The target was an SMI1/KNR4 family protein from bacteria.

Target sequence: MDILTRYLEAYESVIRGPVDAEVADAILTRHGVSNGSYRSWLLASGGGPIGPDWYDGVEELQQSQEKFKEEKWNVAGFVIGWDGAGNPIVLSNGGKILIEDHNFGGIHELAESFDELLAANIR

Starting minibinder sequence: SNYNSNPTPEERADYKKKLKEYTAELAETIAKFTDLLENPDDYTPIAFDALHAFYTTHIAYLTDEIAKLKAALA

Here is the predicted structure of the unmutated complex.
């Protein structure tokens, strides 16, 4: 059973559910996002938690980009979610999942890829 | 966040907007956390633990930010 299917089974009760590809792709294309693993997750889940952090659905993604810009973070990329302390979680152009910590500063790697992010938060 | 203890008029307007937004978000987050705690059997153990961790940390974060905003606006 692949990683995305395992995630969907484990998080079924807390995700929003599948979204229309045209809706998701309009947002992803606007922001130059071409990551296939992230796109597959967004389409199938519609947004929700992965481990202890929140990841946006199509209803939040545009507002999160605006908030990310207003708050003037150093990390570059497409914000995909937020931890509980208000730190942005970002999909980088290289496919790494990064987080910037507003308390200590610095940019940290949560995962080498979106698939690894999912795998790390499933049993 | 580190808020200016002597805010400019522009900063003061921004802080009032953030205070309103965070206060509403805190109330919503508390309601969602209460719902999680009252309905644990609606979730897998993984989903419950994920949401519990997020809500716990997010409530603490919002509470602290609201207190700092109020202090800066005083």
């Amino acid at each position: 059973m692949d990683i995305l299917t395992r995630y969907l089974e484990a998080y079924e009760s807390v995700i929003r559910g599948p979204v229309d590809a045209e809706v998701a792709d309009a947002i992803l294309t606007r922001h130059g996002v071409s990551n296939g693993s992230y796109r597959s997750w967004l389409l199938a889940s519609g947004g929700g938690p992965i481990g202890p952090d929140w990841y946006d659905g199509v209803e939040e993604l545009q507002q999160s980009q605006e908030k990310f810009k207003e708050e003037k973070w150093n990390v570059a990329g497409f914000v995909i979610g937020w931890d509980g302390a208000g730190n942005p979680i970002v999909l980088s152009n290289g496919g790494k999942i990064l987080i910037e910590d507003h308390n200590f500063g610095g940019i940290h790697e949560l995962a080498e890829s979106f698939d690894e992010l999912l795998a790390a938060n499933i049993r | 966040s580190n808020y200016n203890s002597n805010p400019t008029p522009e900063e003061r307007a921004d802080y009032k907007k953030k205070l309103k937004e965070y206060t509403a978000e805190l109330a919503e987050t508390i309601a969602k956390f209460t719902d999680l705690l009252e309905n644990p059997d609606d979730y897998t153990p993984i989903a419950f633990d994920a949401l519990h961790a997020f809500y716990t940390t997010h409530i603490a974060y919002l509470t602290d930010e609201i207190a700092k905003l109020k202090a800066a606006l005083a």

All structures and binding outcomes described here were computed, and none has been measured.

## Mutant 1: F54V

The predicted effect of F54V on binding was neutral, and the starting design remained the parent. Phe54, in the binder's second helix, had rested against target Asp53, Trp54, Asp83 and Gly84. The smaller valine kept only Asp53 and added Pro52, while a few contacts shifted elsewhere. The aromatic ring therefore seemed dispensable in this parent.

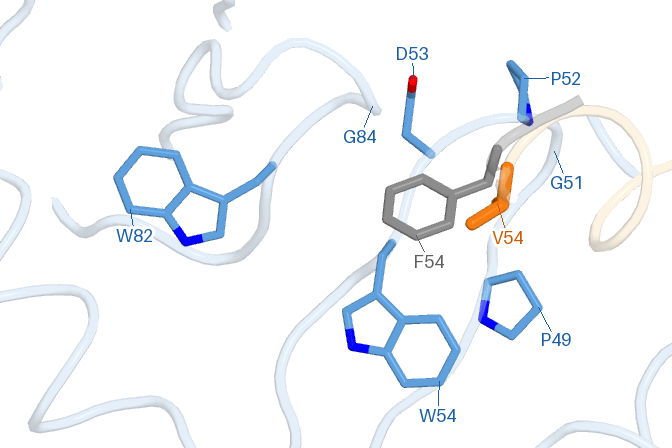
F54V near target Pro52, Asp53, Trp54 and Gly84, with the old side chain in gray, the new one in orange and target residues in blue. In every panel, a dashed line is a polar contact in that particular model; the discussion ignores those that don't recur across predictions.

## Mutant 2: D42W

In this binder, D42W sharply reduced predicted binding and was discarded. Asp42, in the loop before the second helix, had hydrogen-bonded through its backbone to target Ser13. The mutant could not be placed reliably on the target. A backbone bond does not explain a side-chain preference, though the bulky indole may have disturbed the loop.

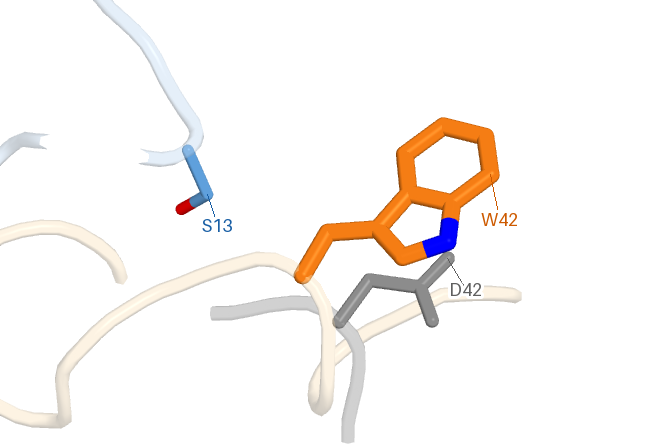
D42W overlaid on the parent's pose, beside target Ser13.

## Mutant 3: A47R

Applied to this binder, A47R was predicted to be strongly detrimental and was not kept. Ala47, early in the second helix, had lain against target Val14. No dependable complex emerged with arginine, whose long, charged side chain probably did not fit a close nonpolar contact suited to a methyl group.

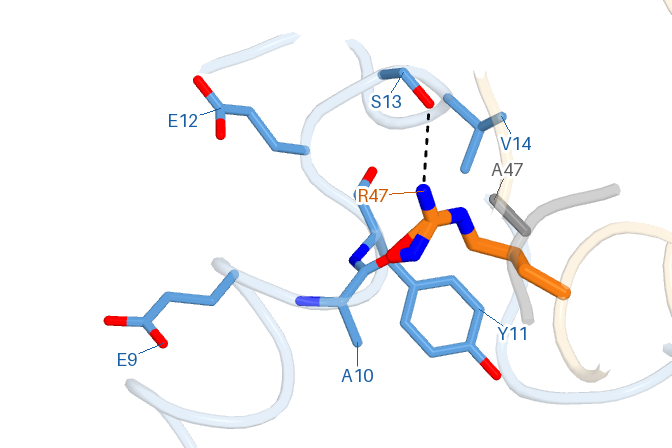
A47R beside the target stretch from Glu9 to Val14.

## Mutant 4: Y43L, A50T and L51P

The combined effect of Y43L, A50T and L51P on predicted binding was strongly negative, and all were dropped. In the parent, loop residue Tyr43 touched target Val14, while the helix brought Ala50 against target Gly51 and Leu51 against target Val14 and Pro49. The mutant's position on the target was uncertain. Proline could have disrupted the helix, but no swap was isolated as the cause.

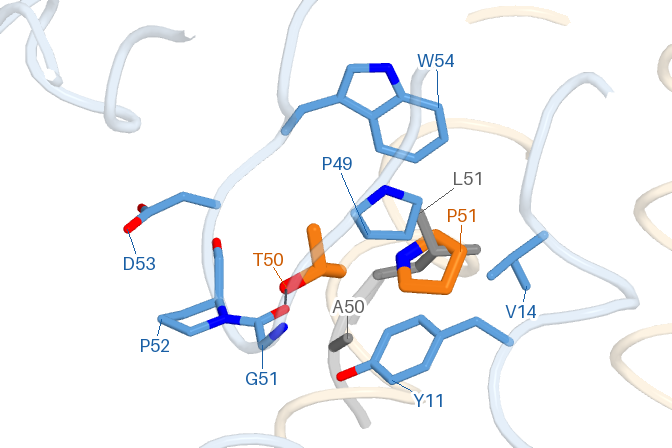
A50T and L51P near target Tyr11, Val14, Pro49 and Gly51.

## Mutant 5: A47M

A47M greatly weakened predicted binding and was set aside. Replacing the binder alanine next to target Val14 again left no reliable binding arrangement. Methionine is uncharged and hydrophobic, so its resemblance to arginine in outcome suggested that size was the limit here.

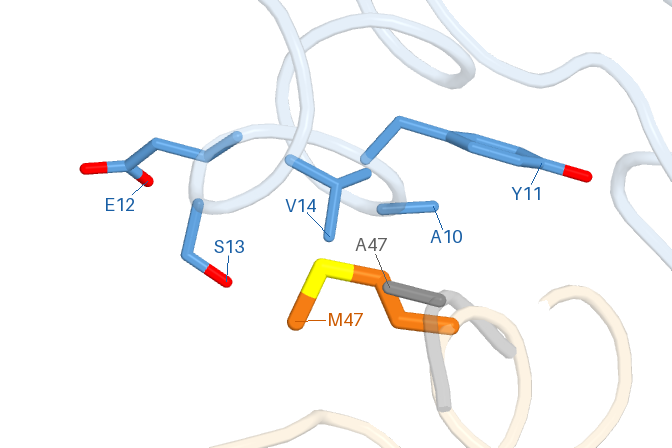
A47M beside the target stretch from Ala10 to Val14.

## Mutant 6: F54Q

F54Q was predicted to be beneficial for binding, and this mutant became the parent. Glutamine touched only target Pro52, giving up the ring's contacts with target Asp53, Trp54, Asp83 and Gly84. The bond from binder Asp42 to target Ser13 and the contact of binder Tyr61 with target Gly86 also disappeared. A polar residue may be comfortable near aspartates, but the contacts did not explain the gain.

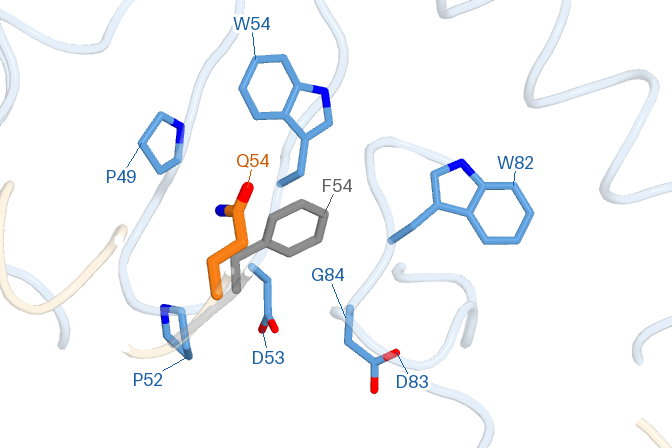
F54Q near target Pro52, Asp53, Trp54, Asp83 and Gly84.

## Mutant 7: Y61F

The computed effect of Y61F was neutral, so the parent was retained. Farther along the binder's second helix, tyrosine and phenylalanine both rested on target Ala85. The hydroxyl apparently added little to this nonpolar contact.

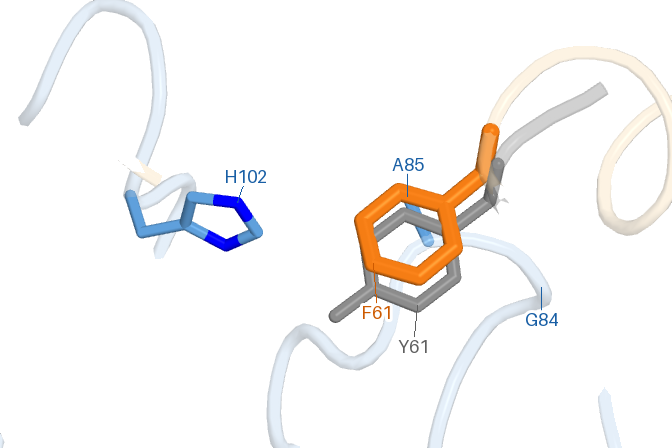
Y61F near target Gly84, Ala85 and His102.

## Mutant 8: L51E

In this binder, L51E severely reduced predicted binding and was rejected. Binder Leu51 had covered target Val14 and Pro49, and the mutant had no well-defined position on the target. A carboxylate was probably a poor match for this hydrophobic patch, where it would shed water without finding a polar partner.

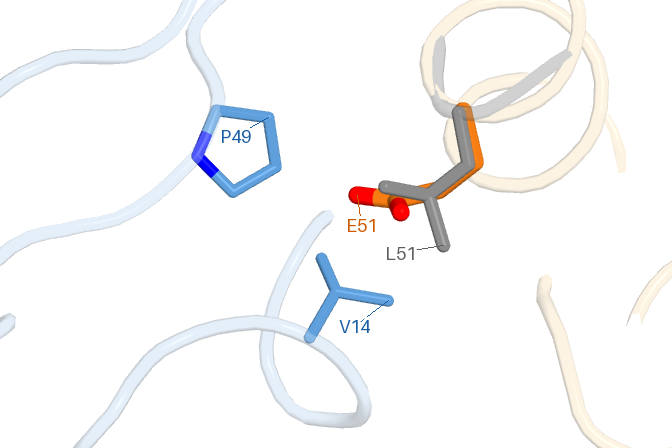
L51E overlaid on the parent's pose, beside target Val14 and Pro49.

## Mutant 9: T44E

Applied to this binder, T44E was predicted to be beneficial, and it joined F54Q in the new parent. Loop residue Thr44 had touched target Ala10 and hydrogen-bonded to its backbone. Glutamate instead lay along target Ala10, Tyr11, Glu12 and Ser13, bonding to the backbone of Glu12 and Ser13 and to the Ser13 side chain. Binder Ala47 also gained contact with target Tyr11. These interactions appeared to outweigh any repulsion from the nearby negative charge of target Glu12.

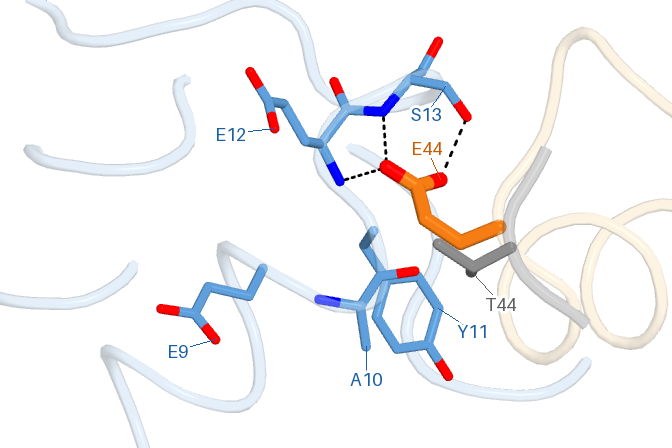
T44E beside the target stretch from Glu9 to Ser13.

## Mutant 10: I46V, A50Q and Y61N

The predicted effect of I46V, A50Q and Y61N together was strongly negative, and none was carried forward. In the parent's second helix, Ile46 met target Ala10, Tyr11 and Ile122, Ala50 met target Gly51, and Tyr61 met target Ala85. The mutant gave no trustworthy complex. Lost hydrophobic surface or crowding at position 50 could have contributed, but the effects could not be separated.

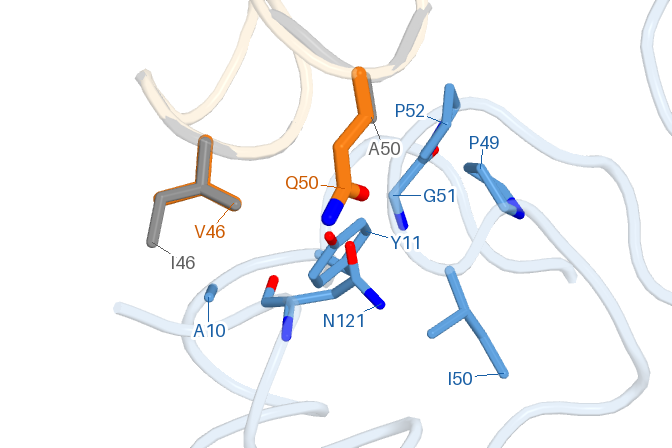
I46V and A50Q overlaid on the parent's pose, near target Ala10, Tyr11 and Gly51.

## Mutant 11: A50S, Q54F and K68R

Together, A50S, Q54F and K68R boosted predicted binding, and all three passed into the new parent alongside Glu44. Binder Ser50 kept alanine's contact with target Gly51, added one with target Tyr11, and hydrogen-bonded to Tyr11 and the Gly51 backbone. The restored Phe54 reached beyond target Pro52 to Asp53, Trp54, Asp83 and Gly84, and binder Leu51 gained contact with target Trp54. Neither lysine nor arginine at binder position 68 touched the target consistently.

The small hydroxyl and the broad ring were both plausible contributors, but neither could be credited alone, especially as glutamine had earlier outperformed phenylalanine.

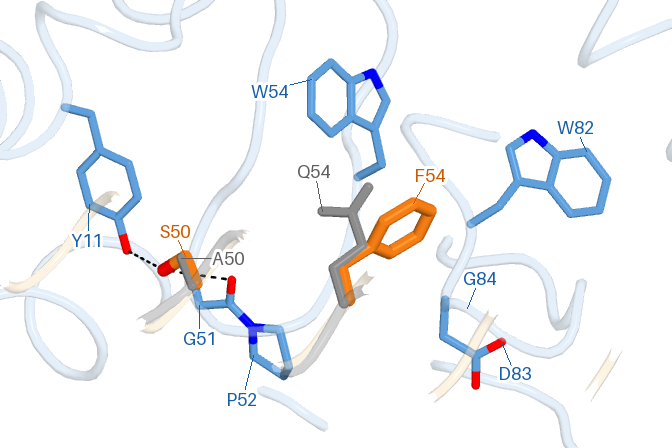
Q54F and A50S near target Tyr11, Gly51, Pro52, Trp54 and Asp83.

## Mutant 12: Y61R

Y61R was predicted to be neutral for binding and was not adopted. Arginine preserved the binder's contact with target Ala85, perhaps through the aliphatic part of its side chain. The site did not seem to require an aromatic ring.

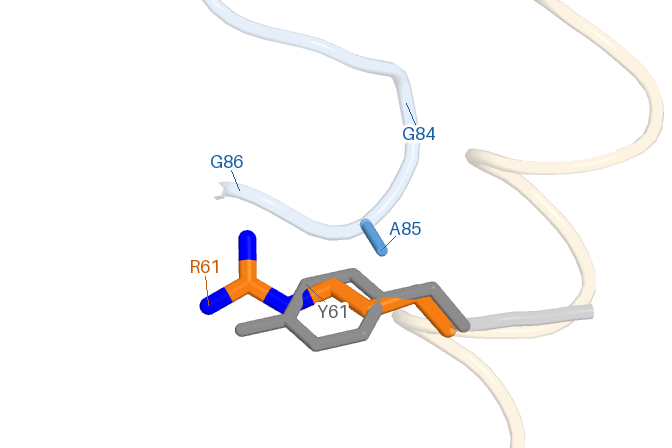
Y61R near target Gly84, Ala85 and Gly86.

## Mutant 13: E44T

The effect of the reversion E44T on predicted binding was negative, so Glu44 stayed. Threonine regained its bond to the backbone of target Ala10 but lost the bonds to target Glu12 and Ser13. Binder Ala47 and Ser50 also lost their packing against target Tyr11. This supported the inference that glutamate's reach helped seat this end of the binder.

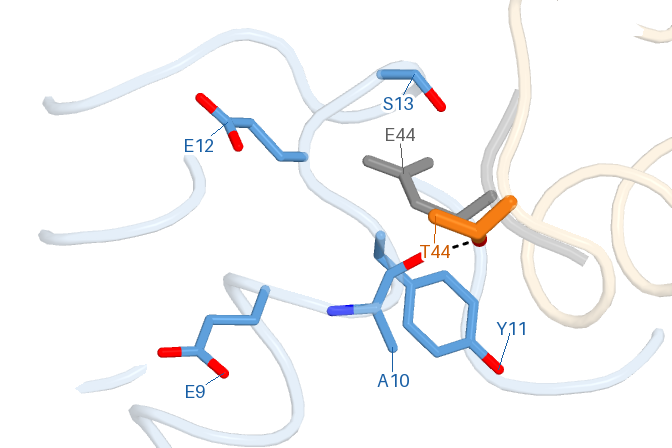
E44T beside the target stretch from Glu9 to Ser13.

## Mutant 14: F54Y

In this binder, F54Y left predicted binding essentially unaltered, and the parent was kept. Tyrosine covered the same target residues as phenylalanine: Pro52, Asp53, Trp54, Asp83 and Gly84. Its hydroxyl found no hydrogen-bond partner on the target, and a regained contact between binder Tyr61 and target Gly86 brought no evident benefit.

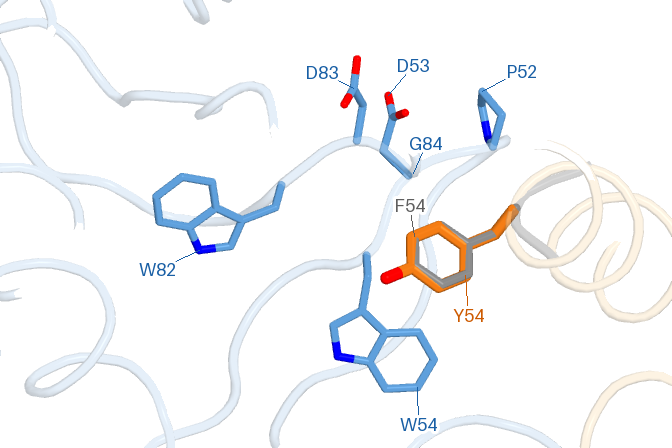
F54Y near target Pro52, Asp53, Trp54, Asp83 and Gly84.

## Mutant 15: I46Y, F54W and Y61I

Applied together, I46Y, F54W and Y61I were predicted to be highly detrimental and were discarded. The swaps altered the binder's contacts with target Ala10, Tyr11 and Ile122 (position 46), the patch around target Trp54 (position 54), and target Ala85 (position 61). The mutant could not be docked with confidence. The larger side chains at 46 and 54 may have crowded the interface, although neither was tested alone.

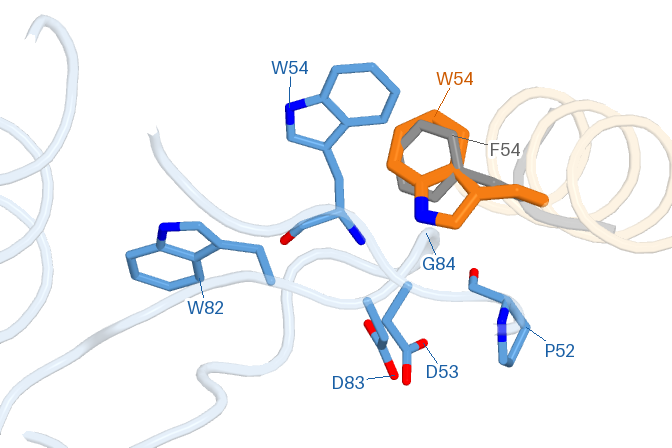
F54W overlaid on the parent's pose, near target Pro52, Trp54, Trp82 and Asp83.

## Mutant 16: H58V

The predicted effect of H58V was neutral, leaving the parent in place. His58, in the binder's second helix, had touched target Gly84 and hydrogen-bonded to its backbone. Valine kept the contact without the bond, suggesting that the bond contributed little.

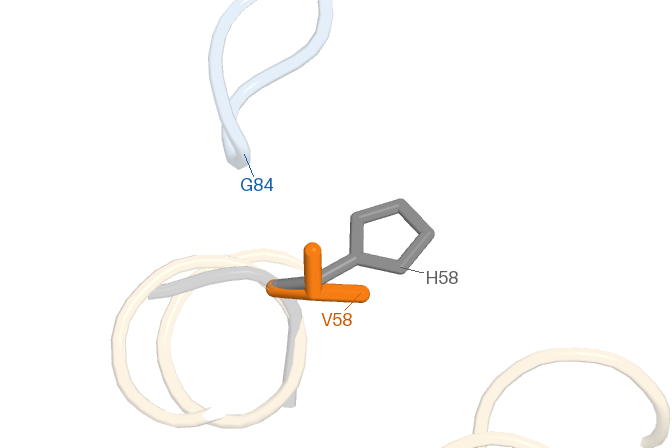
H58V beside target Gly84.

## Mutant 17: E44P

E44P reduced predicted binding and was not retained. Proline touched only target Ala10, and its side chain could not replace glutamate's hydrogen bonds to target Glu12 and Ser13. Contacts of binder Ala47 with target Tyr11 and of binder Leu51 with target Trp54 were also lost, consistent with a looser fit.

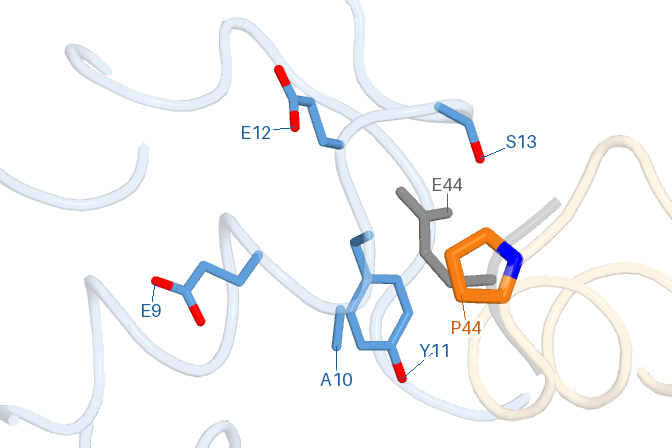
E44P beside the target stretch from Glu9 to Ser13.

## Mutant 18: E44S

E44S was predicted to be detrimental to binding, and glutamate was kept. Like threonine, serine bonded to the backbone of target Ala10 instead of to Glu12 and Ser13, and binder Ala47 again lost contact with target Tyr11. A short polar side chain apparently could not stand in for the longer carboxylate.

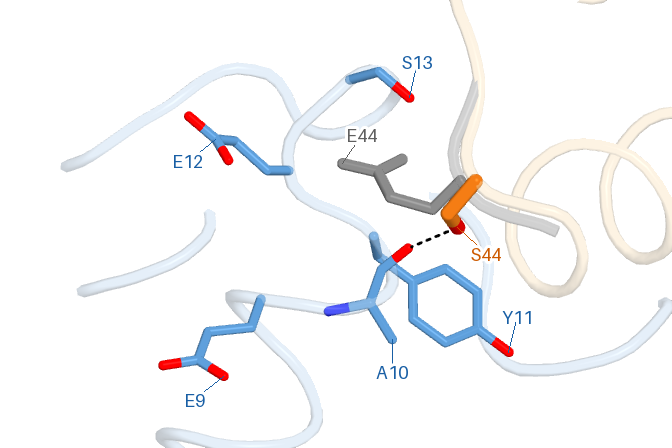
E44S beside the target stretch from Glu9 to Ser13.

## Mutant 19: S50N

The computed effect of S50N on binding was strongly negative, and the swap was dropped. Binder Ser50 had fitted against target Tyr11 and Gly51, hydrogen-bonding to both, whereas asparagine yielded no reliable complex. Since asparagine can also form hydrogen bonds and alanine had been tolerated, the likely problem was size.

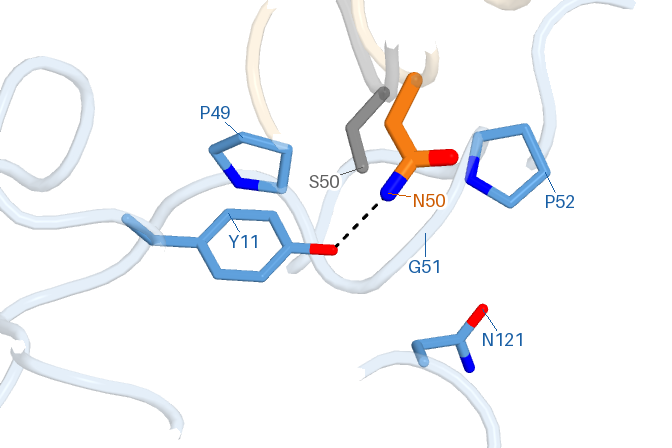
S50N near target Tyr11, Pro49, Gly51 and Pro52.

## Final design

The best design overall was mutant 11, which differed from the start by T44E, A50S and K68R, position 54 having returned to phenylalanine. Its interface was modelled with confidence, and its predicted binding was far better than that of the starting design.

Final sequence: SNYNSNPTPEERADYKKKLKEYTAELAETIAKFTDLLENPDDYEPIAFDSLHAFYTTHIAYLTDEIARLKAALA

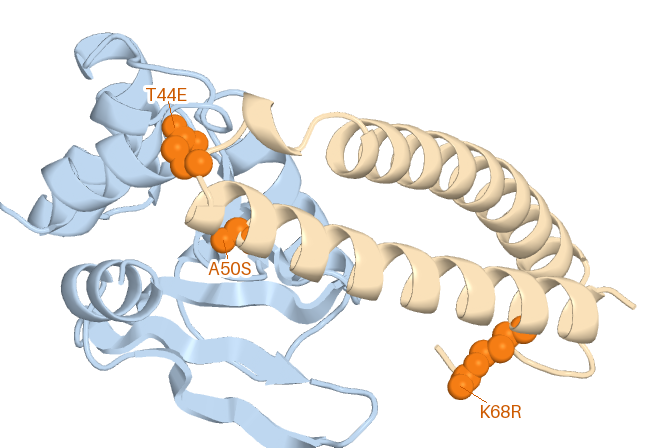
The final complex, with the target in pale blue, the binder in pale orange and the side chains that differ from the start as orange spheres.

## What the predictions favored

The interface was carried by the binder's second helix and the loop before it. At binder position 44, the predictions favored glutamate, which hydrogen-bonded to target Glu12 and Ser13, over threonine, serine or proline. They favored small side chains where the helix approached the target closely: alanine at 47, against target Tyr11 and Val14, and serine or alanine at 50, against target Gly51. Hydrophobic Leu51 suited target Val14, Pro49 and Trp54. Binder Tyr43 and Ile46 supplied further nonpolar contacts, but were never varied alone.

The rest of the helix appeared more tolerant. Phenylalanine and tyrosine served equally at binder position 54, over the patch around target Trp54, and valine or glutamine was acceptable there in the starting design. Position 58 accepted histidine or valine against target Gly84, and position 61 accepted tyrosine, phenylalanine or arginine against target Ala85. Binder Arg68 had no demonstrated role.

The predictions most strongly disfavored tryptophan at binder position 42, long side chains at 47, asparagine at 50 and a negative charge at 51. Combinations that placed proline in the helix or larger residues at 46, 50 or 54 also fared very poorly, although the responsible swaps were not identified.